# A nanobody against trehalose 6-phosphate phosphatase

The target is trehalose 6-phosphate phosphatase from Micrococcales, possibly a single domain of it: MALPASLTAALEELARRPSVLVASDFDGVLAPFVQDPMDAKPLEGTIDDLAALAALPRTHAAVVSGRDLDVLTELTGLEDGSPVTRIGSHGAQSSHDDADDLGEEQQQLLERLTGDLHDVVEAHPGVRLEHKPAATVLHTRGQEEHVAEAAVRSALEVAQRHTGVKVLQGKNVVEMSVVTADKGTALKALQEKVGADAALYIGDDVTDEHAFEVMAEPDVSVKVGEGETAARFRVDSGEQVAEALRLLVRLRREATAS

The starting nanobody, numbered sequentially along the chain: QVQLVESGGGLVQAGGSLRLSCAASGFTDRIVYMYWYRQAPGKEREWVAAINVSSGSTRYADSVKGRFTISRDNAKNTVYLQMNSLKPEDTAVYYCNVAAADRGGWLDFYWGQGTQVTVSA

This is the structural model for those sequences.
Amino acid sequence: MALPASLTAALEELARRPSVLVASDFDGVLAPFVQDPMDAKPLEGTIDDLAALAALPRTHAAVVSGRDLDVLTELTGLEDGSPVTRIGSHGAQSSHDDADDLGEEQQQLLERLTGDLHDVVEAHPGVRLEHKPAATVLHTRGQEEHVAEAAVRSALEVAQRHTGVKVLQGKNVVEMSVVTADKGTALKALQEKVGADAALYIGDDVTDEHAFEVMAEPDVSVKVGEGETAARFRVDSGEQVAEALRLLVRLRREATAS
Amino acid sequence: QVQLVESGGGLVQAGGSLRLSCAASGFTDRIVYMYWYRQAPGKEREWVAAINVSSGSTRYADSVKGRFTISRDNAKNTVYLQMNSLKPEDTAVYYCNVAAADRGGWLDFYWGQGTQVTVSA
Repeated sequence: MALPASLTAALEELARRPSVLVASDFDGVLAPFVQDPMDAKPLEGTIDDLAALAALPRTHAAVVSGRDLDVLTELTGLEDGSPVTRIGSHGAQSSHDDADDLGEEQQQLLERLTGDLHDVVEAHPGVRLEHKPAATVLHTRGQEEHVAEAAVRSALEVAQRHTGVKVLQGKNVVEMSVVTADKGTALKALQEKVGADAALYIGDDVTDEHAFEVMAEPDVSVKVGEGETAARFRVDSGEQVAEALRLLVRLRREATAS
Repeated sequence: QVQLVESGGGLVQAGGSLRLSCAASGFTDRIVYMYWYRQAPGKEREWVAAINVSSGSTRYADSVKGRFTISRDNAKNTVYLQMNSLKPEDTAVYYCNVAAADRGGWLDFYWGQGTQVTVSA
């Protein structure tokens, strides 16, 4: 279970940087995949080590996930008082951001989008809207297929009329967001916000490749598992991730002890 | 780079036919929907037809039902609009639009430059 020597050396160098951001995906990285997604549990010590890192001088930590922010909070146990930043919905939600972070143009866009979507709801009784701080969600559950399909089509047409709207289409839902985010943009935004000189990012899937693609030396990017990757380094398992985080805690404590 | 290239527009007499094509290239995201829209002079852009890539399901605006047919060639990522029994009211710039899903399921919409269709009386 030894880390690759090249990764160990890169973590040593990272730990000596003036200001460091440590960020990681949750599923498949900090927590093993399980059959019921709500049963996912972080590997022992990983969340505690992120919190320990975030408590050190000039050291910041985050969990970056595709899961909704409320679900991510529940599964990690990281509450609003935690120094570890939670970023959900592939970067569209952040525990350090709120509705006040929307610019005036985005707020006006959300209002116009929502107003146009009321026309869709009026045309399709039984379809309803859910309002989120940066998005409006169309729900079609319980409707006949042709009604749901027409409502979804109308909602997509509404979204197409508005520059800057991203759409997530799921089963019986269409979420329309006024923020553009992926894990790469979320990572860079956080790094800039906290003033980190270098970042570690650990991920295992294609959404994490968005983060790897915006990272460069002296950043440390780590892919968990097999597959083609833009990451500089690779580990085989979540256990090696836990080892890497534990090592980084020790190294960063030493580097920041003054 | 993502590109949408329309072709097949032109001048035709009323009652005639045209076939528009839109070739989609450079997409790394999964194409989910392909559409045709049109914009007549002095009018707002309007939806004409749609195809769901996975199901093959098609839909049409009432003004074109029975006259226009949307279809696609999966091997070439090309969508077509067969326009029959054309009327002067069909005169417009016709736009291809593609909805593609990123790895998180979020849709982005891409527009072509348009192709002119003119139907003379």

Every structure and outcome here comes from computer prediction, and none is measured.

## The CDR1 and CDR3 loops

Q: Is Y35K, in the binder's CDR1, predicted to be a favourable change for binding the target?

A: No, unfavourable. The substitution trades an aromatic ring for a flexible, positively charged chain. Neither design settles into a reliable position on the target, so contacts cannot explain the result. The starting design remains the parent, the best design so far, on which the next round builds.

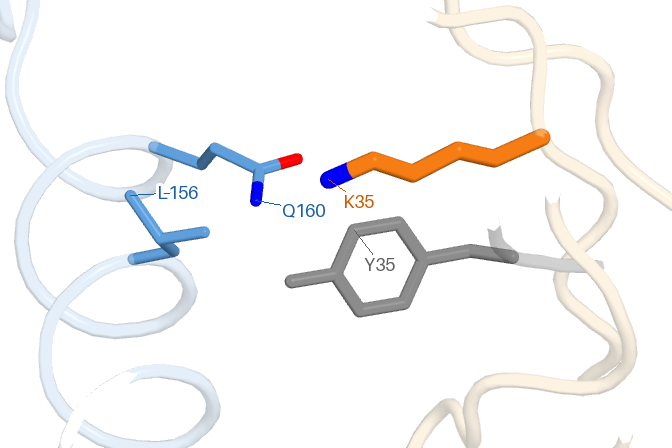
Y35K near target L156 and Q160, with the old side chain in gray, the new one in orange and target residues in blue. Dashes in these pictures mark polar contacts in a single prediction; the text goes by what most predictions agree on, which may be fewer bonds.

Q: After F109R in CDR3, is the binder expected to hold the target more or less avidly?

A: Less avidly, it seems. Arginine puts a charge where phenylalanine offers a nonpolar face, but the placement is uncertain before and after, so no particular contact can be blamed. F109 stays.

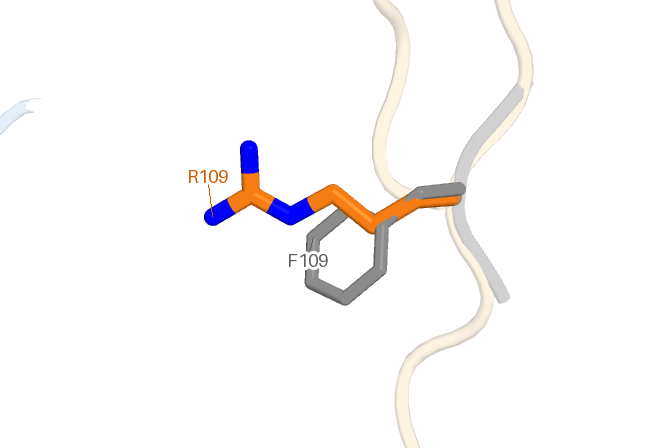
F109R, with the old binder laid onto the new pose and no target residue close enough to be drawn.

Q: What consequence does D102E, also in CDR3, have for binding?

A: Predicted binding becomes weaker. Glutamate keeps the negative charge and extends it by one carbon. With no trustworthy pose for either design, the cause is unclear, and the parent is unchanged.

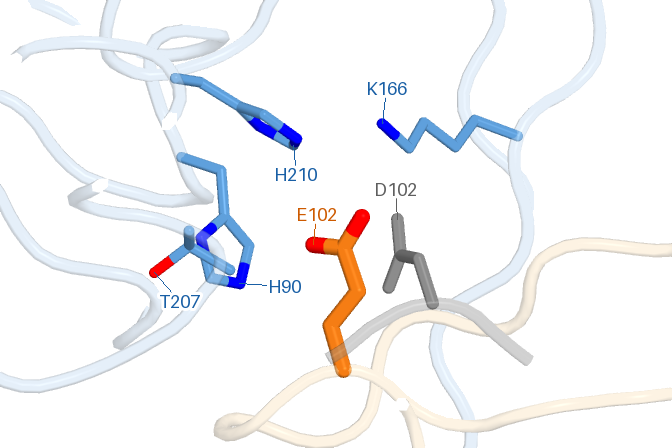
D102E with target H90, K166, T207 and H210.

Q: Does predicted binding get worse or better with the CDR3 variant L107V?

A: Worse, most likely. Valine is still hydrophobic, but it is shorter and branches closer to the backbone. Again there is no dependable interface to interpret, and leucine is retained.

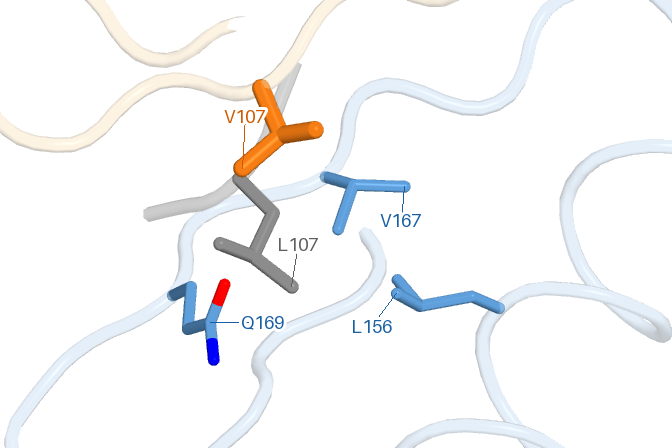
L107V with target L156, V167 and Q169.

Q: Gain, loss or no change from G104A in CDR3?

A: A predicted gain. The binder now takes up a credible pose, in which A104 only grazes target H90 and L168. So faint a contact hardly explains the improvement. Alanine allows fewer backbone conformations than glycine, so it may steady the loop in a shape that suits the target. This design becomes the parent.

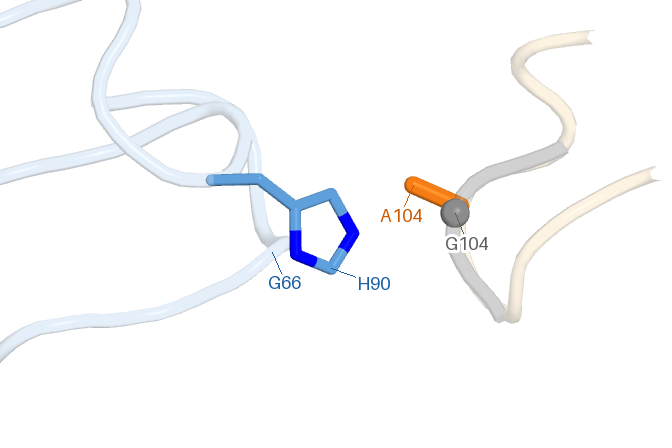
G104A with target G66 and H90, the old binder laid onto the new pose.

## The binder's aromatic positions

Q: Could you say whether F109Y in CDR3 is a favourable change?

A: No, it is predicted to be strongly unfavourable. In the parent, F109 rests against target A159, Q160 and V167, a largely nonpolar patch. Tyrosine adds just a hydroxyl, yet the variant can no longer be placed reliably. A plausible inference is that this site poorly accommodates a polar group, which would also fit the earlier result with arginine. Phenylalanine is kept.

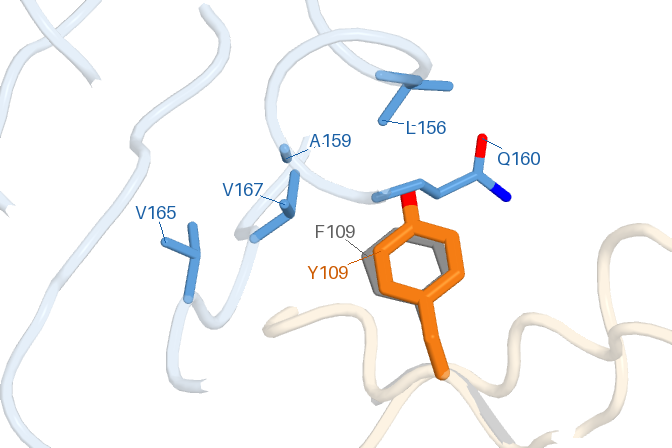
F109Y with target L156, A159, Q160, V165 and V167, the variant laid onto the parent's pose.

Q: After Y33I in CDR1, does the binder bind more or less avidly?

A: Much less avidly, by the prediction. Binder Y33 both lies against target Q169 and hydrogen-bonds to it, whereas the isoleucine variant has no settled pose. Isoleucine offers neither a flat ring nor a hydroxyl, and either or both may be what Q169 needs. Y33 stays.

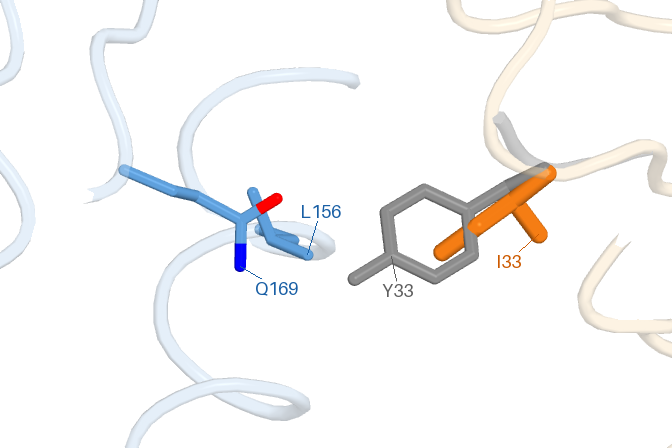
Y33I with target L156 and Q169, the variant laid onto the parent's pose.

Q: What does W106Y in CDR3 do to binding?

A: Computed binding becomes much stronger. The tryptophan lies across target K166, V167, L168, E175 and S177. Tyrosine keeps K166 and L168, gives up the others and reaches H210, and the whole binder shifts.

In the new pose, binder Y33 meets target V152 and binder Y35 meets target R153. Framework residue Y37 leaves target Q160 and hydrogen-bonds to E157 instead, while binder N97 loses its hydrogen bond to Q160. Removing the bulky indole may let the binder seat better along this target helix, so the benefit could lie mostly away from position 106. Y106 is carried forward.

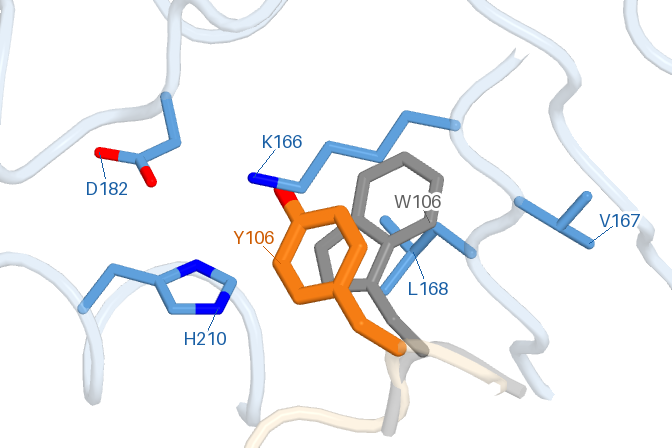
W106Y with target K166, V167, L168, D182 and H210, the old binder laid onto the new pose.

## CDR2 and CDR3 at the target surface

Q: Does binding get worse or better with S55Y in CDR2, combined with N97D and F109G in CDR3?

A: Far worse, in the prediction. In the parent, S55 only brushes target E145 and E149, N97 is marginally in touch with Q160, and F109 sits against L156, Q160 and V167. The variant has no reliable pose. Stripping away the phenylalanine ring is a reasonable suspect, but the added bulk at 55 and the new charge at 97 cannot be separated from it. None of the three is kept.

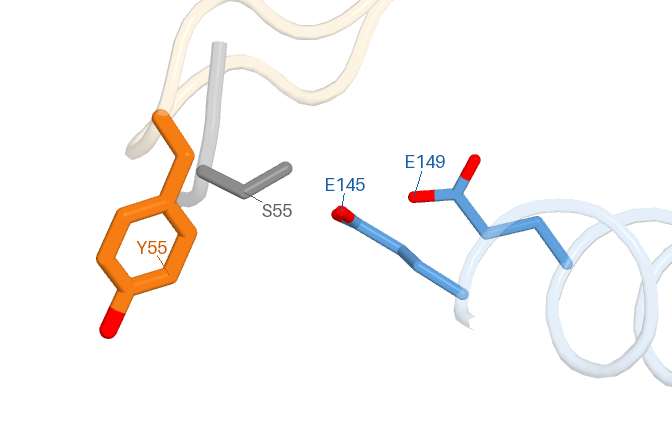
S55Y with target E145 and E149, the variant laid onto the parent's pose.

Q: Gain, loss or no change from R59M in CDR2?

A: A computed gain. Binder R59 lies against target H146 and forms a salt bridge with E149. Methionine gives up both interactions and instead nestles against E149, A150 and R153. An uncharged chain may suit the methyl of A150 and the aliphatic stems of its neighbours, and it avoids a positive charge near R153. A salt bridge is therefore not always the best use of a position.

Elsewhere, binder N52 gains a hydrogen bond to target E149, N97 regains its bond to Q160, and Y37 loses its bond to E157. Binder Y106 moves from target H210 to H90. M59 joins the parent.

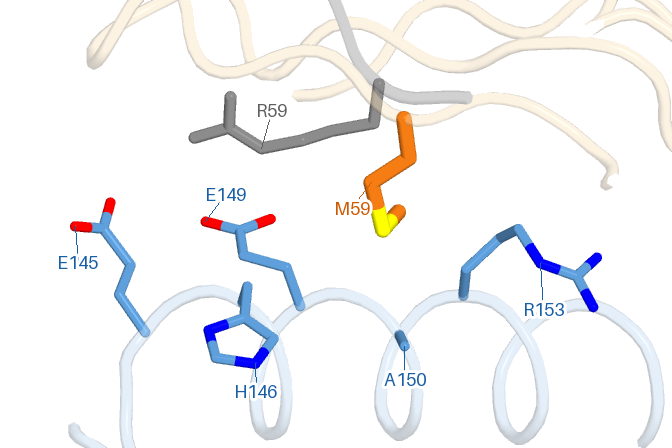
R59M with target E145, H146, E149, A150 and R153.

Q: Is Y106E in CDR3 a favourable change for binding the target?

A: It is predicted to be roughly neutral, neither favourable nor harmful. Binder Y106 hydrogen-bonds to target H90 and lies against H90, K166, L168 and T207, while glutamate retains only the contact with K166. The contacts do not explain why so much can go at so little cost, although attraction to the lysine might compensate. An aromatic ring appears dispensable here, which fits the idea that the earlier gain came from shedding tryptophan's bulk. The parent keeps Y106.

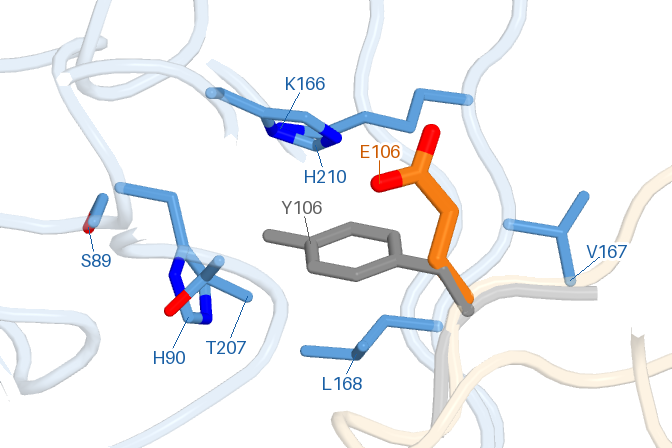
Y106E with target S89, H90, K166, V167, L168, T207 and H210.

Q: After S55I and S57Y in CDR2, together with D102S in CDR3, does the binder bind more or less avidly?

A: More avidly, the prediction suggests. Isoleucine at 55 skims target E145 and E149 just as serine does. At 57, a faint touch on E145 gives way to a tyrosine spread over E145, H146 and E149. Binder D102 lightly meets target V206, whereas S102 has no lasting contact.

Binder Y37 also recovers its hydrogen bond to target E157, A104 settles against H210, and Y106 returns from H90 to H210. The broader cover from Y57 is an appealing explanation, but no variant isolates it. All three substitutions are carried forward.

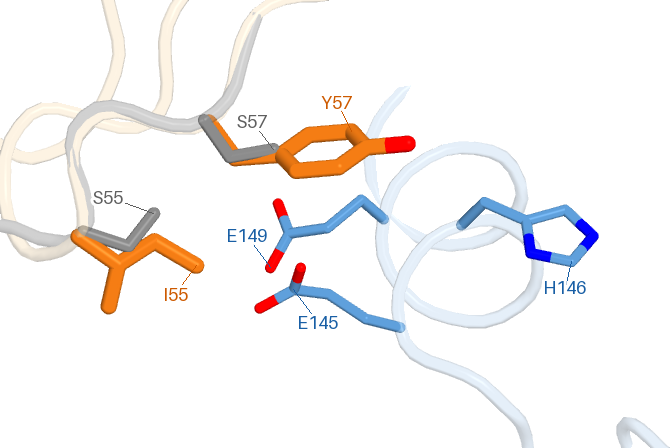
S57Y and S55I with target E145, H146 and E149, the old binder laid onto the new pose.

## The CDR3 stretch and CDR1

Q: What consequence do G105H, Y106G and F109Y, made together in CDR3, have for binding?

A: Predicted binding becomes much weaker. In the parent, G105 makes a backbone-to-backbone hydrogen bond with target Q169. Y106 hydrogen-bonds to target H210 and also touches K166, L168 and D182, while F109 covers L156, Q160 and V167. The variant cannot be positioned with any confidence.

F109Y alone is very damaging in an earlier parent, so it may be enough to explain this. Histidine could also crowd the backbone pairing, and glycine at 106 could loosen the loop, but neither is tested separately. The parent stands.

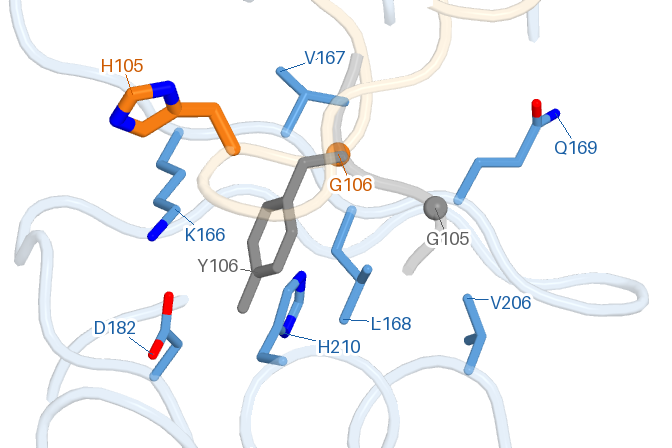
Y106G and G105H with target K166, V167, L168, Q169, D182, V206 and H210, the variant laid onto the parent's pose.

Q: Can you tell me whether predicted binding gets worse or better with V32Q in CDR1?

A: Most likely neither. Binder V32 has no consistent contact with the target, and the longer, polar glutamine only just reaches target Q169. The position seems to lie at the rim of the interface, where this exchange matters little. V32 is retained.

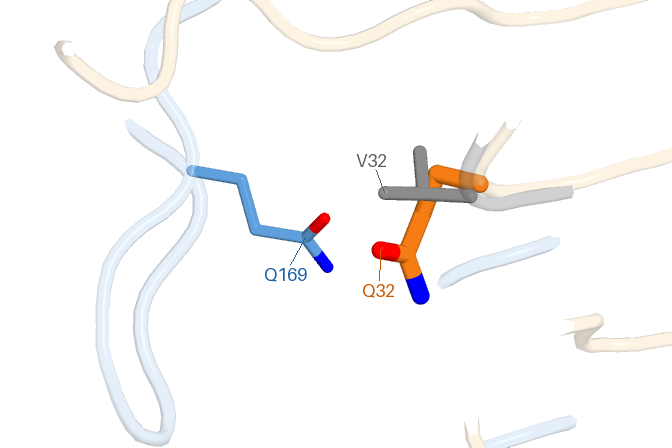
V32Q with target Q169.

## The interface as a whole

The best design overall carries S55I, S57Y, R59M, D102S, G104A and W106Y. It is predicted to bind far better than the start, with a confidently modelled interface.

Its sequence is: QVQLVESGGGLVQAGGSLRLSCAASGFTDRIVYMYWYRQAPGKEREWVAAINVSIGYTMYADSVKGRFTISRDNAKNTVYLQMNSLKPEDTAVYYCNVAAASRAGYLDFYWGQGTQVTVSA

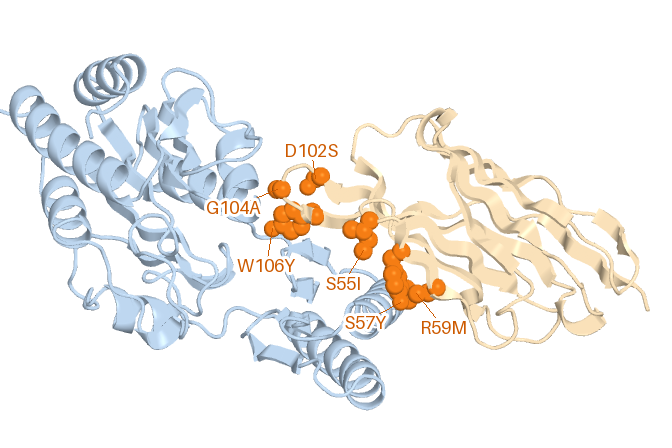
The whole final complex, with the target in pale blue, the binder in pale orange and the side chains that differ from the start as orange spheres.

The predictions favor a binder that covers the target helix running from E145 to Q160 and pairs with the strand from K166 to Q169. Binder G105 and L107 make backbone hydrogen bonds with target Q169 and V167. Between helix and strand, the target favors nonpolar side chains, with leucine at binder position 107 and phenylalanine at 109 against L156 and V167. Tyrosine at 33 supplies both a ring and a hydrogen bond for target Q169.

Along the helix, the favored design has uncharged side chains: Y57 and M59 around target E149, and Y35, W47 and A50 against target R153. Hydrogen bonds link binder N52 to target E149, Y37 to E157, and both N97 and W111 to Q160. Toward the far edge, binder A104 and Y106 meet target H210, and binder R103 forms a salt bridge with target E228. Several of these positions are never varied, so their importance rests on modelled contacts alone.

The predictions favor alanine over glycine at 104, methionine over arginine at 59, and something smaller than tryptophan at 106, where tyrosine and glutamate fare about equally. They argue most strongly against tyrosine at 109 and isoleucine at 33. Lysine at 35, glutamate at 102, valine at 107 and arginine at 109 are also disfavored, though these are tested only in a design whose pose is uncertain.